Substitutions in a minibinder against a Wolbachia tandem repeat protein

A lysine on a short loop, lying between a strand and a helix rich in hydrophobic side chains, marks the binding site on the WD_0033/WD_0034 family tandem repeat-containing protein from Wolbachia. A 92-residue minibinder meets this surface with its second and fourth helices. All structures and effects on binding described here are computed rather than measured, and may be mistaken.

The target, possibly a single domain of the protein: MYTLTSLGFAIHHNKGRYINVILTKAQENGILQDILASRNIVQYLNIIAYTLTPLNFAIYKGNNECINSILIRVQNSDTLRNILTSKDIVQLPGVTYVIKPFAFAIYKGNNKCVNSILI

The starting binder: MEELFKKSGFAPEMIKALKSMYKLAEKAEKIADKKVAKKGLSPKKGRDYKNMKKDAIQVKKLVKKGLKGKDAKINLMPAGNHYIDIVEVLNQ

Predicted structure:
């Protein structure tokens, strides 16, 4: 079960044009940091839950085009620091993890993403 | 350490990232020791550098374990979290 923002929906369905429109509009309106702090929820039978910002959700989906679109738009900004240090949540039976995008990219084995984030 | 990277079986891009994480952890440990030894450090900055040293020790430990093991989930993912925490302190 998915509870998604508009950007999360576009990422989930790999709607690259909509992703770029949303990101560009957010950047033009000065709310990009707020949009990139929004939470997307993935739940499995109330047992497993992921609470993910857009970058981590893109990593979850393996959407490298979206990952790069986000990173390019926030490079050289405080927004980059904020999204790379986000405290996204992975809840499993009996355990809860905080997972940052760099760690999540390593977990997923996404070599391109790992190197794109490498500070 | 170089032999561990060679024998790990990870892709070259991941090896590059793991080397960078390990090198930064080594530098961060030395920086933390120097900063904590100085007088006049605020309590907050003292805590930040002490925690950064702990993160650096964990990065080195977890990268080594991940290079020896086949499962990156247990070791390398937490190393990634610690690495970002180091970078955050260094950039403040």
């Amino acid at each position: 079960m998915y509870t998604l923002t508009s950007l999360g929906f576009a990422i989930h369905h790999n709607k690259g044009r909509y992703i770029n429109v949303i990101l560009t509009k957010a950047q033009e309106n000065g709310i990009l940091q707020d949009i990139l702090a929004s939470r997307n929820i993935v739940q499995y039978l109330n047992i497993i839950a992921y609470t993910l910002t857009p970058l981590n959700f893109a990593i979850y989906k393996g959407n490298n085009e979206c990952i790069n679109s986000i990173l390019i738009r926030v490079q050289n900004s405080d927004t980059l620091r904020n999204i790379l240090t986000s405290k996204d949540i992975v809840q499993l039976p009996g355990v809860t993890y905080v997972i940052k995008p760099f760690a999540f990219a390593i977990y997923k084995g996404n070599n391109k993403c790992v190197n794109s984030i490498l500070i | 350490m170089e032999e561990l990277f060679k024998k790990s079986g990870f892709a070259p891009e991941m090896i590059k990232a793991l080397k960078s994480m390990y090198k930064l952890a080594e530098k961060a440990e030395k920086i933390a020791d120097k900063k904590v030894a100085k007088k006049g450090l605020s309590p907050k900055k003292g805590r930040d550098y002490k925690n950064m040293k702990k993160d650096a020790i964990q990065v080195k430990k977890l990268v080594k374990k991940g290079l020896k093991g086949k499962d990156a989930k247990i070791n390398l993912m937490p190393a990634g979290n610690h690495y970002i925490d180091i970078v955050e302190v260094l950039n403040q």

Each step makes substitutions in the binder and is compared with the baseline, the best design up to that point.

1. The combination p.Ala17Trp, p.Leu76Val and p.Ile84Trp comes out behind the starting design in the prediction. Binder Ala17, in helix 2, grazes target Val114, Asn115 and Leu118. In helix 4, Leu76 brushes target Ile106, and Ile84 rests against target Lys100 and Phe102. The variant cannot be placed reliably. The tryptophans may be too bulky, but their effects cannot be separated from the valine's.

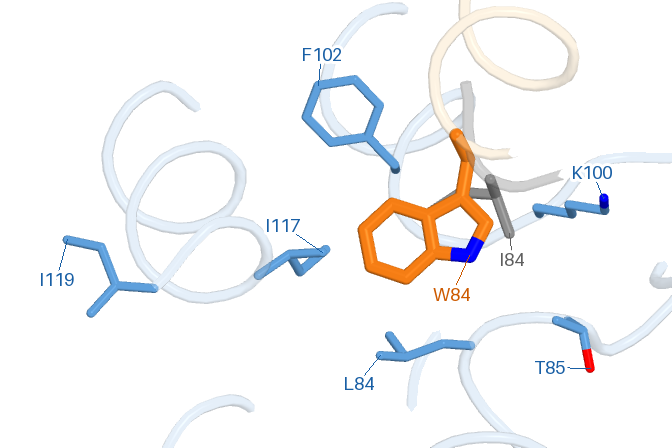
The p.Ile84Trp site, with the old side chain gray, the new one orange, and target residues including Lys100 and Phe102 blue. These views use one predicted model apiece and draw its polar contacts as dashes; the text goes by what most predictions agree on, which may be fewer bonds.

2. With p.Met14Trp, p.Asn81Tyr and p.Ile84Asp, the design falls far behind in the prediction. Binder Met14 lightly touches target Ile106, Asn111 and Val114, while Asn81 hydrogen bonds to the target backbone at Val98 and Lys100. No dependable complex emerges. Plausibly, tyrosine cannot reproduce the amide's bonds, and aspartate puts a charge where Ile84 covers the ring of target Phe102.

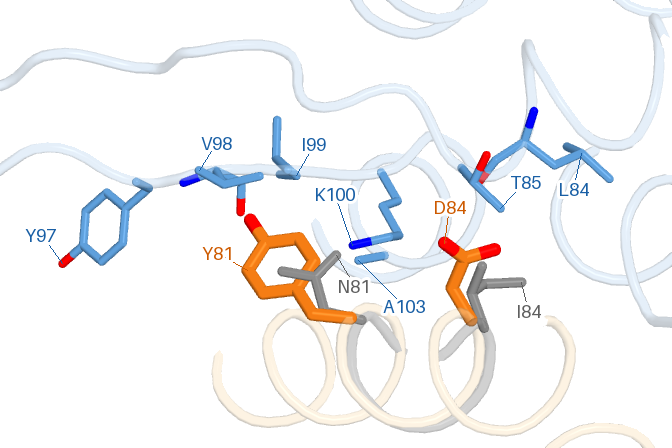
Substitutions p.Asn81Tyr and p.Ile84Asp, overlaid on the earlier pose beside target Val98, Ile99 and Lys100.

3. The single substitution p.Pro78His comes out far ahead in the prediction. Binder Pro78 has no lasting target contact, whereas histidine lies against Tyr97 on the target strand; binder Ile74 also gains contact with target Tyr107. The benefit may reflect both this packing and the removal of a proline, which cannot donate a backbone hydrogen bond, from helix 4. This design becomes the baseline.

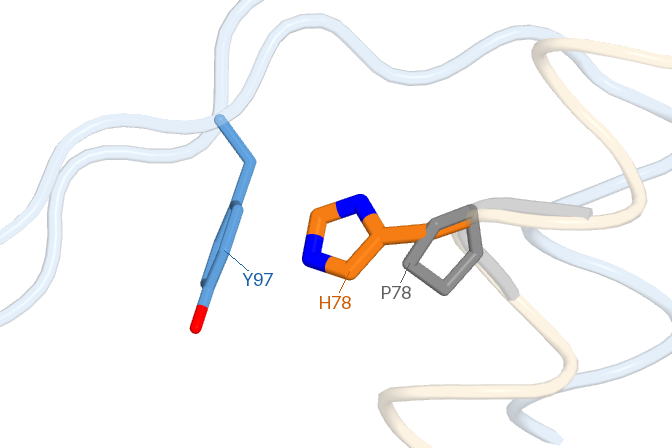
The p.Pro78His site with target Tyr97.

4. Together, p.Ala17Met, p.Asp85Glu and p.Glu88Asp leave the design far behind in the prediction. In the baseline, binder Asp85 forms a salt bridge with target Lys100, and Glu88 leans on target Thr85. The variant's placement is uncertain. Both acidic substitutions preserve charge, so altered reach may matter, or methionine may crowd the target helix around Leu118.

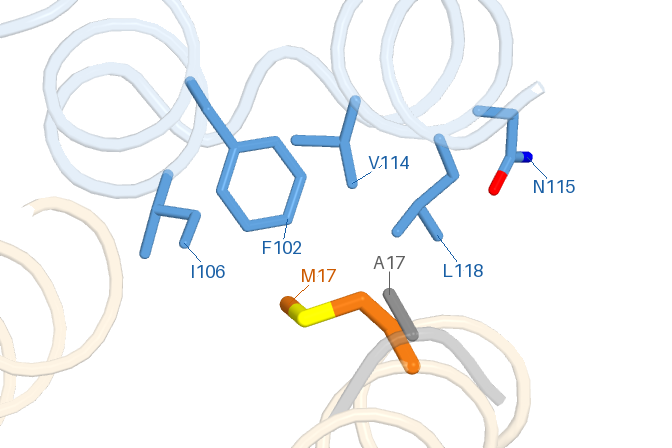
The p.Ala17Met site, facing target Val114, Asn115 and Leu118.

5. The prediction puts p.Leu76Glu, p.Gly80Met and p.Asn81Gln, made together, far behind. Binder Gly80 skims target Phe102, Ala103 and Ile106, where a long side chain may find little room. Glutamate also brings charge near target Ile106, and glutamine lengthens the side chain that bonds to the target backbone. Without a trustworthy pose, these remain possible explanations only.

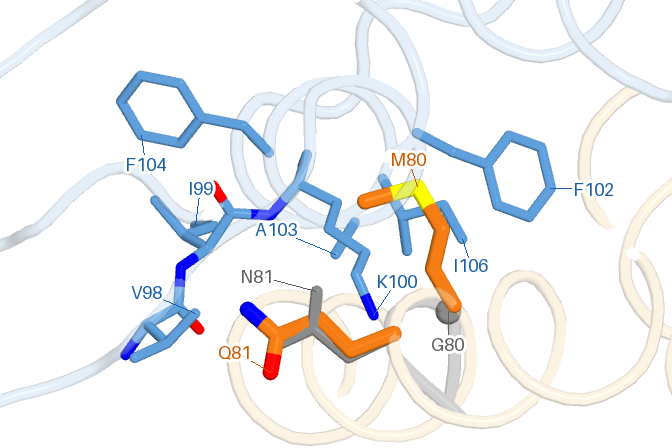
Substitutions p.Asn81Gln and p.Gly80Met, superimposed on the earlier pose near target Val98, Lys100, Phe102 and Ala103.

6. A variant carrying p.Glu13Val, p.His78Phe and p.Glu88Leu comes out far behind in the prediction. Binder Val13 still touches target Asn111 but lacks the backbone hydrogen bond to target Asn115. Phe78 retains target Tyr97, and Leu88 meets target Arg81 as well as Thr85. Elsewhere, binder Met14 and Ile84 lose target Asn111 and Thr85, respectively. Trading polar groups for hydrophobic ones may be costly here, although no substitution is isolated.

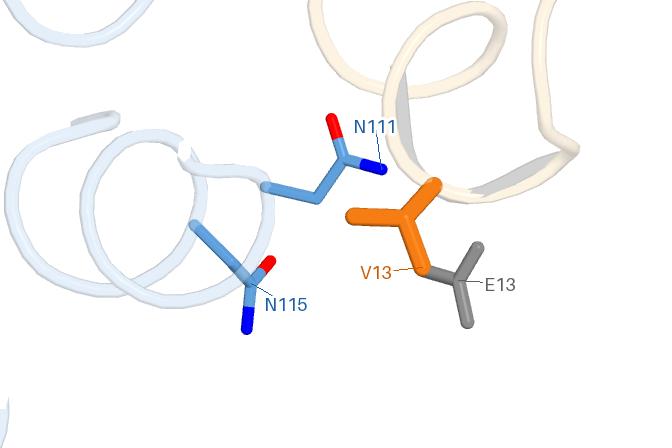
The p.Glu13Val site with target Asn111 and Asn115.

7. Introducing p.Gly9Asn, p.Ala56Gly and p.Met77Phe moves the design ahead in the prediction. Binder positions 9, in a loop, and 56, in helix 3, make no persistent target contact before or after. Phe77 keeps the methionine's contacts with target Ile99, Ala103 and Tyr107, and exchanges Tyr97 for Phe104. Binder Met14 now settles against target Ile106 and Val114, while Ile74 loosens from target Tyr107. An aromatic ring suits this hydrophobic patch, but the gain belongs to the set. All three substitutions join His78 in the new baseline.

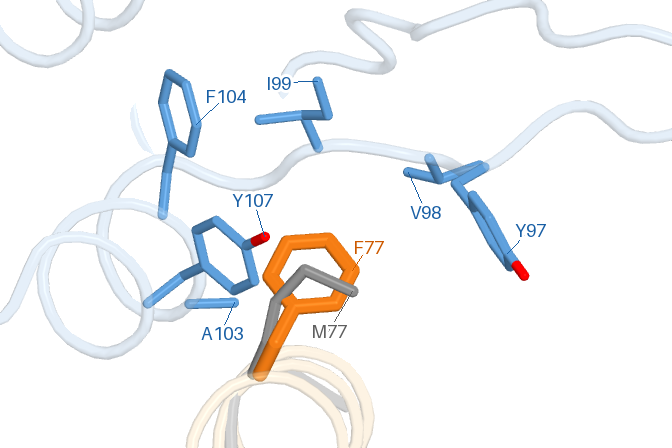
The p.Met77Phe site among target Tyr97, Ile99, Ala103, Phe104 and Tyr107.

8. On its own, p.Asn81Gln comes out behind in the prediction. Glutamine preserves the hydrogen bonds to the target backbone at Val98 and Lys100 and adds contact with Ala103. However, binder Phe77 loses target Ile99, and His78 loses target Tyr97. The extra methylene seems to be accommodated at the expense of neighbouring packing.

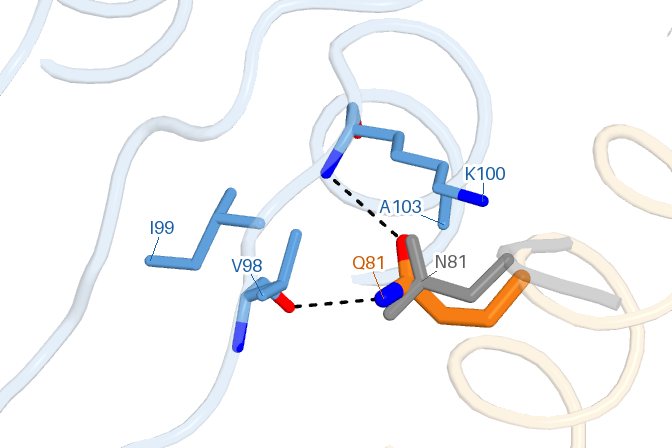
The p.Asn81Gln site alongside target Val98, Ile99, Lys100 and Ala103.

9. The reversion p.Phe77Met finishes about level in the prediction. Methionine regains target Tyr97 and gives up Phe104. Binder Glu88 loses a salt bridge to target Lys100, while Tyr83 and Val87 pick up target Ile119. Either large hydrophobic side chain appears adequate, so phenylalanine alone does not account for step 7, whose gain the contacts leave unexplained. The baseline keeps Phe77.

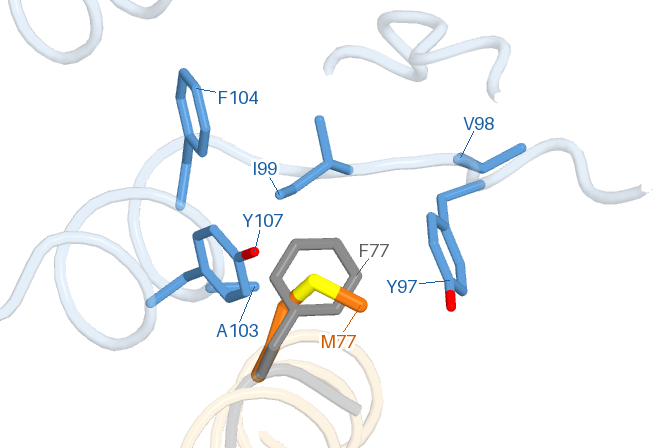
The p.Phe77Met site with target Tyr97, Ile99, Phe104 and Tyr107.

10. With p.Phe77Val, the design drops far behind in the prediction. No reliable arrangement of the complex is found. Valine is hydrophobic but probably too short to span target Ile99, Ala103, Phe104 and Tyr107 as phenylalanine does, and its branching close to the backbone is less suited to a helix.

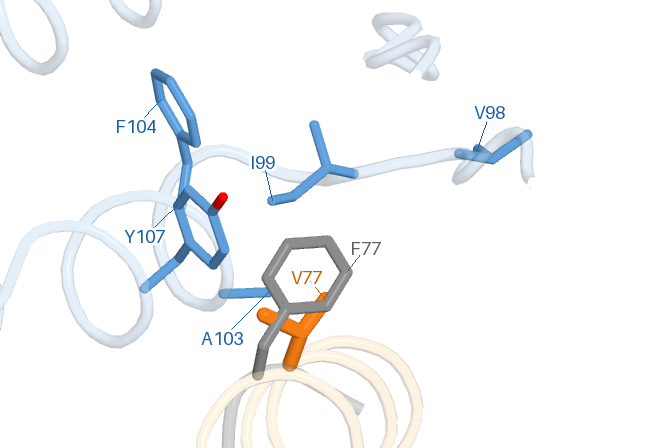
The p.Phe77Val site amid target Ile99, Ala103, Phe104 and Tyr107.

11. The substitution p.Lys73Ala comes out far behind in the prediction. Binder Lys73 lies against target Tyr107; in the variant, the binder shifts and Ala73 meets target Tyr97 instead. The lysine's long aliphatic stem may help hold helix 4 in register by resting on the aromatic ring.

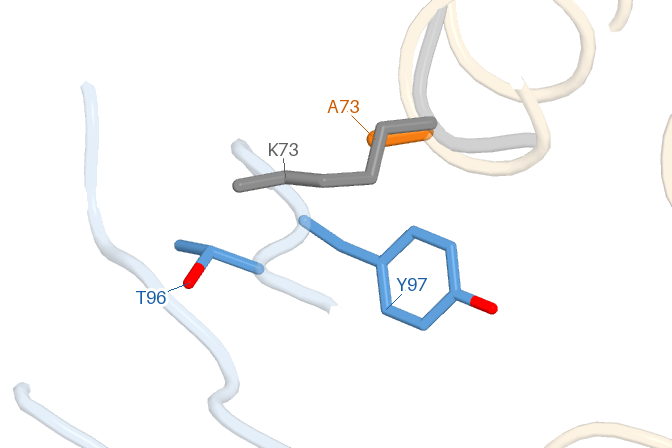
The p.Lys73Ala site with target Thr96 and Tyr97, the old binder overlaid on the new pose.

12. Reversing a charge through p.Glu88Lys puts the design behind in the prediction. Contact with target Thr85 survives, but the salt bridge to target Lys100 disappears. Since the packing persists, the likely cause is electrostatic: a positive side chain replaces a negative one near the target's lysine.

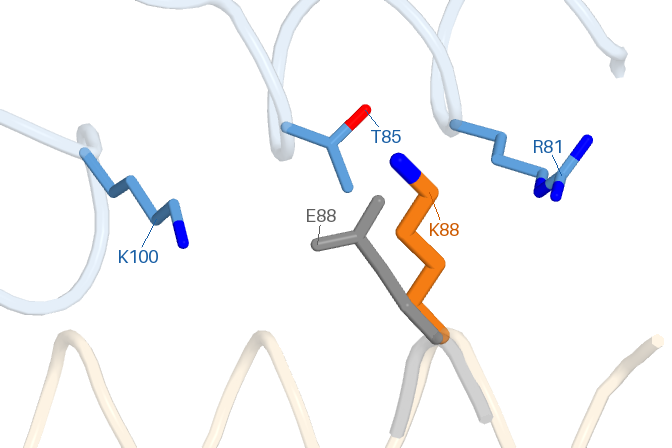
The p.Glu88Lys site near target Arg81, Thr85 and Lys100.

13. Combined, p.Leu4Asn, p.Gly80Ala and p.Asn81Gln end far behind in the prediction. Binder Ala80 presses on target Phe102 and Ala103, but Gln81 bonds to the target backbone only at Val98, and Phe77 loses target Phe104. The deficit exceeds that of glutamine alone. The added methyl may wedge helix 4 outward, or the change at position 4, in helix 1 and without stable target contact, may disturb the binder's fold.

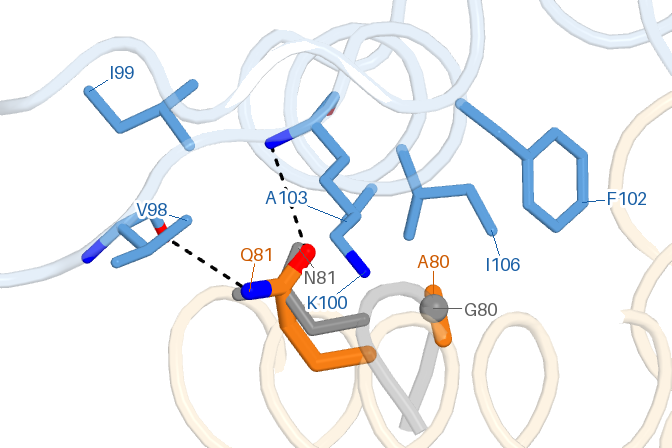
Substitutions p.Asn81Gln and p.Gly80Ala with target Val98, Lys100, Phe102 and Ala103.

14. Made alone, p.Asn81Tyr comes out far behind in the prediction. The variant has no credible pose. A bulky phenol presumably cannot fit where asparagine bonds to the target backbone at Val98 and Lys100. Together with the milder setback from glutamine, this suggests that both the amide and its short reach matter.

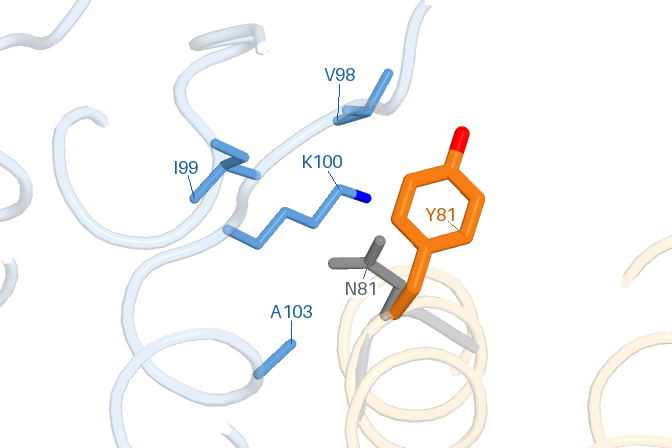
Substitution p.Asn81Tyr, laid over the earlier pose beside target Val98, Lys100 and Ala103.

15. The prediction places p.Ile74Phe roughly even with the baseline. Binder Ile74 only grazes target Tyr107, whereas phenylalanine reaches target Tyr97. The new aromatic contact brings no clear advantage, suggesting that this position is peripheral, and Ile74 stays.

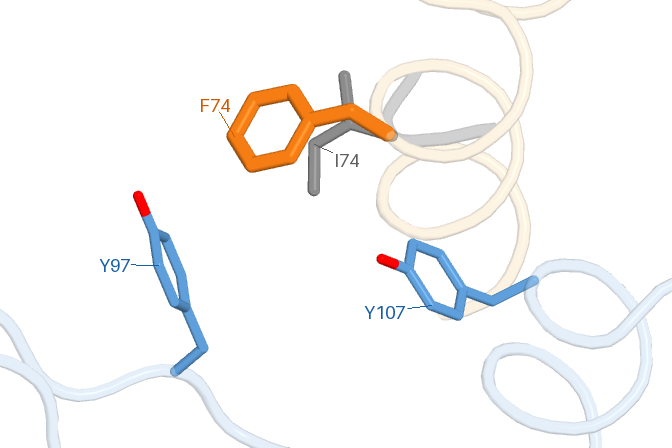
The p.Ile74Phe site with target Tyr97 and Tyr107.

16. Removing a side chain through p.Phe77Gly sends the design far behind in the prediction. Glycine makes only glancing contact with target Ala103 and Ile106. Binder Glu13 also loses target Asn111, and Glu88 its salt bridge to target Lys100. An uncovered hydrophobic patch and a more flexible helix could both loosen the wider interface.

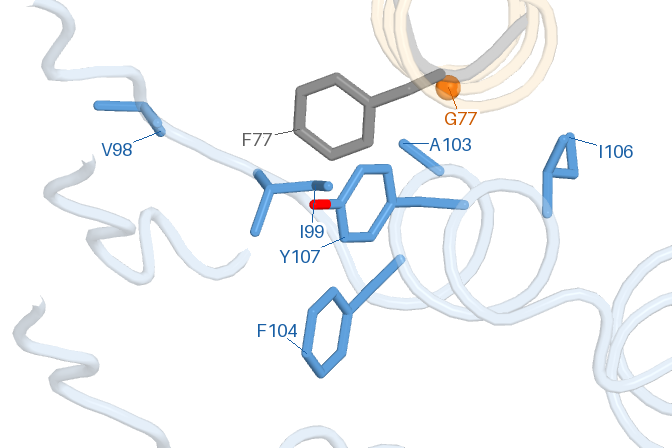
The p.Phe77Gly site, showing target Ile99, Ala103, Phe104, Ile106 and Tyr107.

17. The set p.Ser20Gln, p.Lys73Met and p.Phe77Ile comes out far behind in the prediction. In the baseline, binder Ser20 sits against target Leu118, while Lys73 and Phe77 share target Tyr107. The variant cannot be positioned with confidence. Isoleucine may share valine's shortcomings at position 77, but either accompanying substitution could contribute.

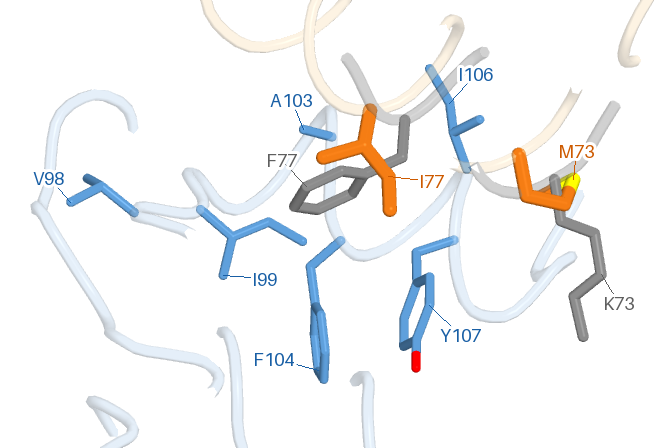
Substitutions p.Phe77Ile and p.Lys73Met with target Ile99, Ala103, Phe104 and Tyr107.

The best design overall is that of step 7, carrying p.Gly9Asn, p.Ala56Gly, p.Met77Phe and p.Pro78His. It comes out far ahead of the start in the prediction, with a confidently modelled interface.

Its sequence: MEELFKKSNFAPEMIKALKSMYKLAEKAEKIADKKVAKKGLSPKKGRDYKNMKKDGIQVKKLVKKGLKGKDAKINLFHAGNHYIDIVEVLNQ

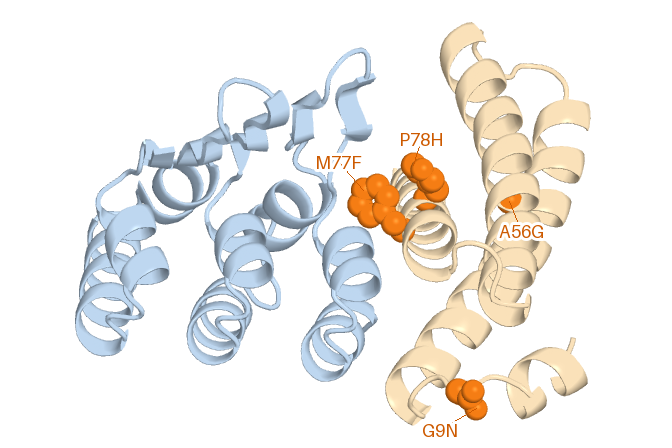
The final complex, with the target pale blue, the binder pale orange, and side chains that differ from the start as orange spheres.

The predictions favor an interface carried mainly by binder helix 4. Position 77 needs a large hydrophobic side chain, phenylalanine or methionine, over target Ile99, Ala103 and Tyr107. Histidine is preferred to proline at 78, beside target Tyr97, and lysine to alanine at 73, against target Tyr107. Asparagine at 81 suits the target backbone at Val98 and Lys100, while binder Asp85 and Glu88 complement that lysine's charge. Binder Met14, Met21, Tyr83 and Ile84 supply further modelled packing across target Phe102, Ile106, Val114 and Leu118, though none is tested alone.

The predictions disfavor small residues at binder position 77, larger ones at 81 and a positive charge at 88. Added bulk at 17 or 80 also looks unfavorable, although that evidence comes only from combined substitutions.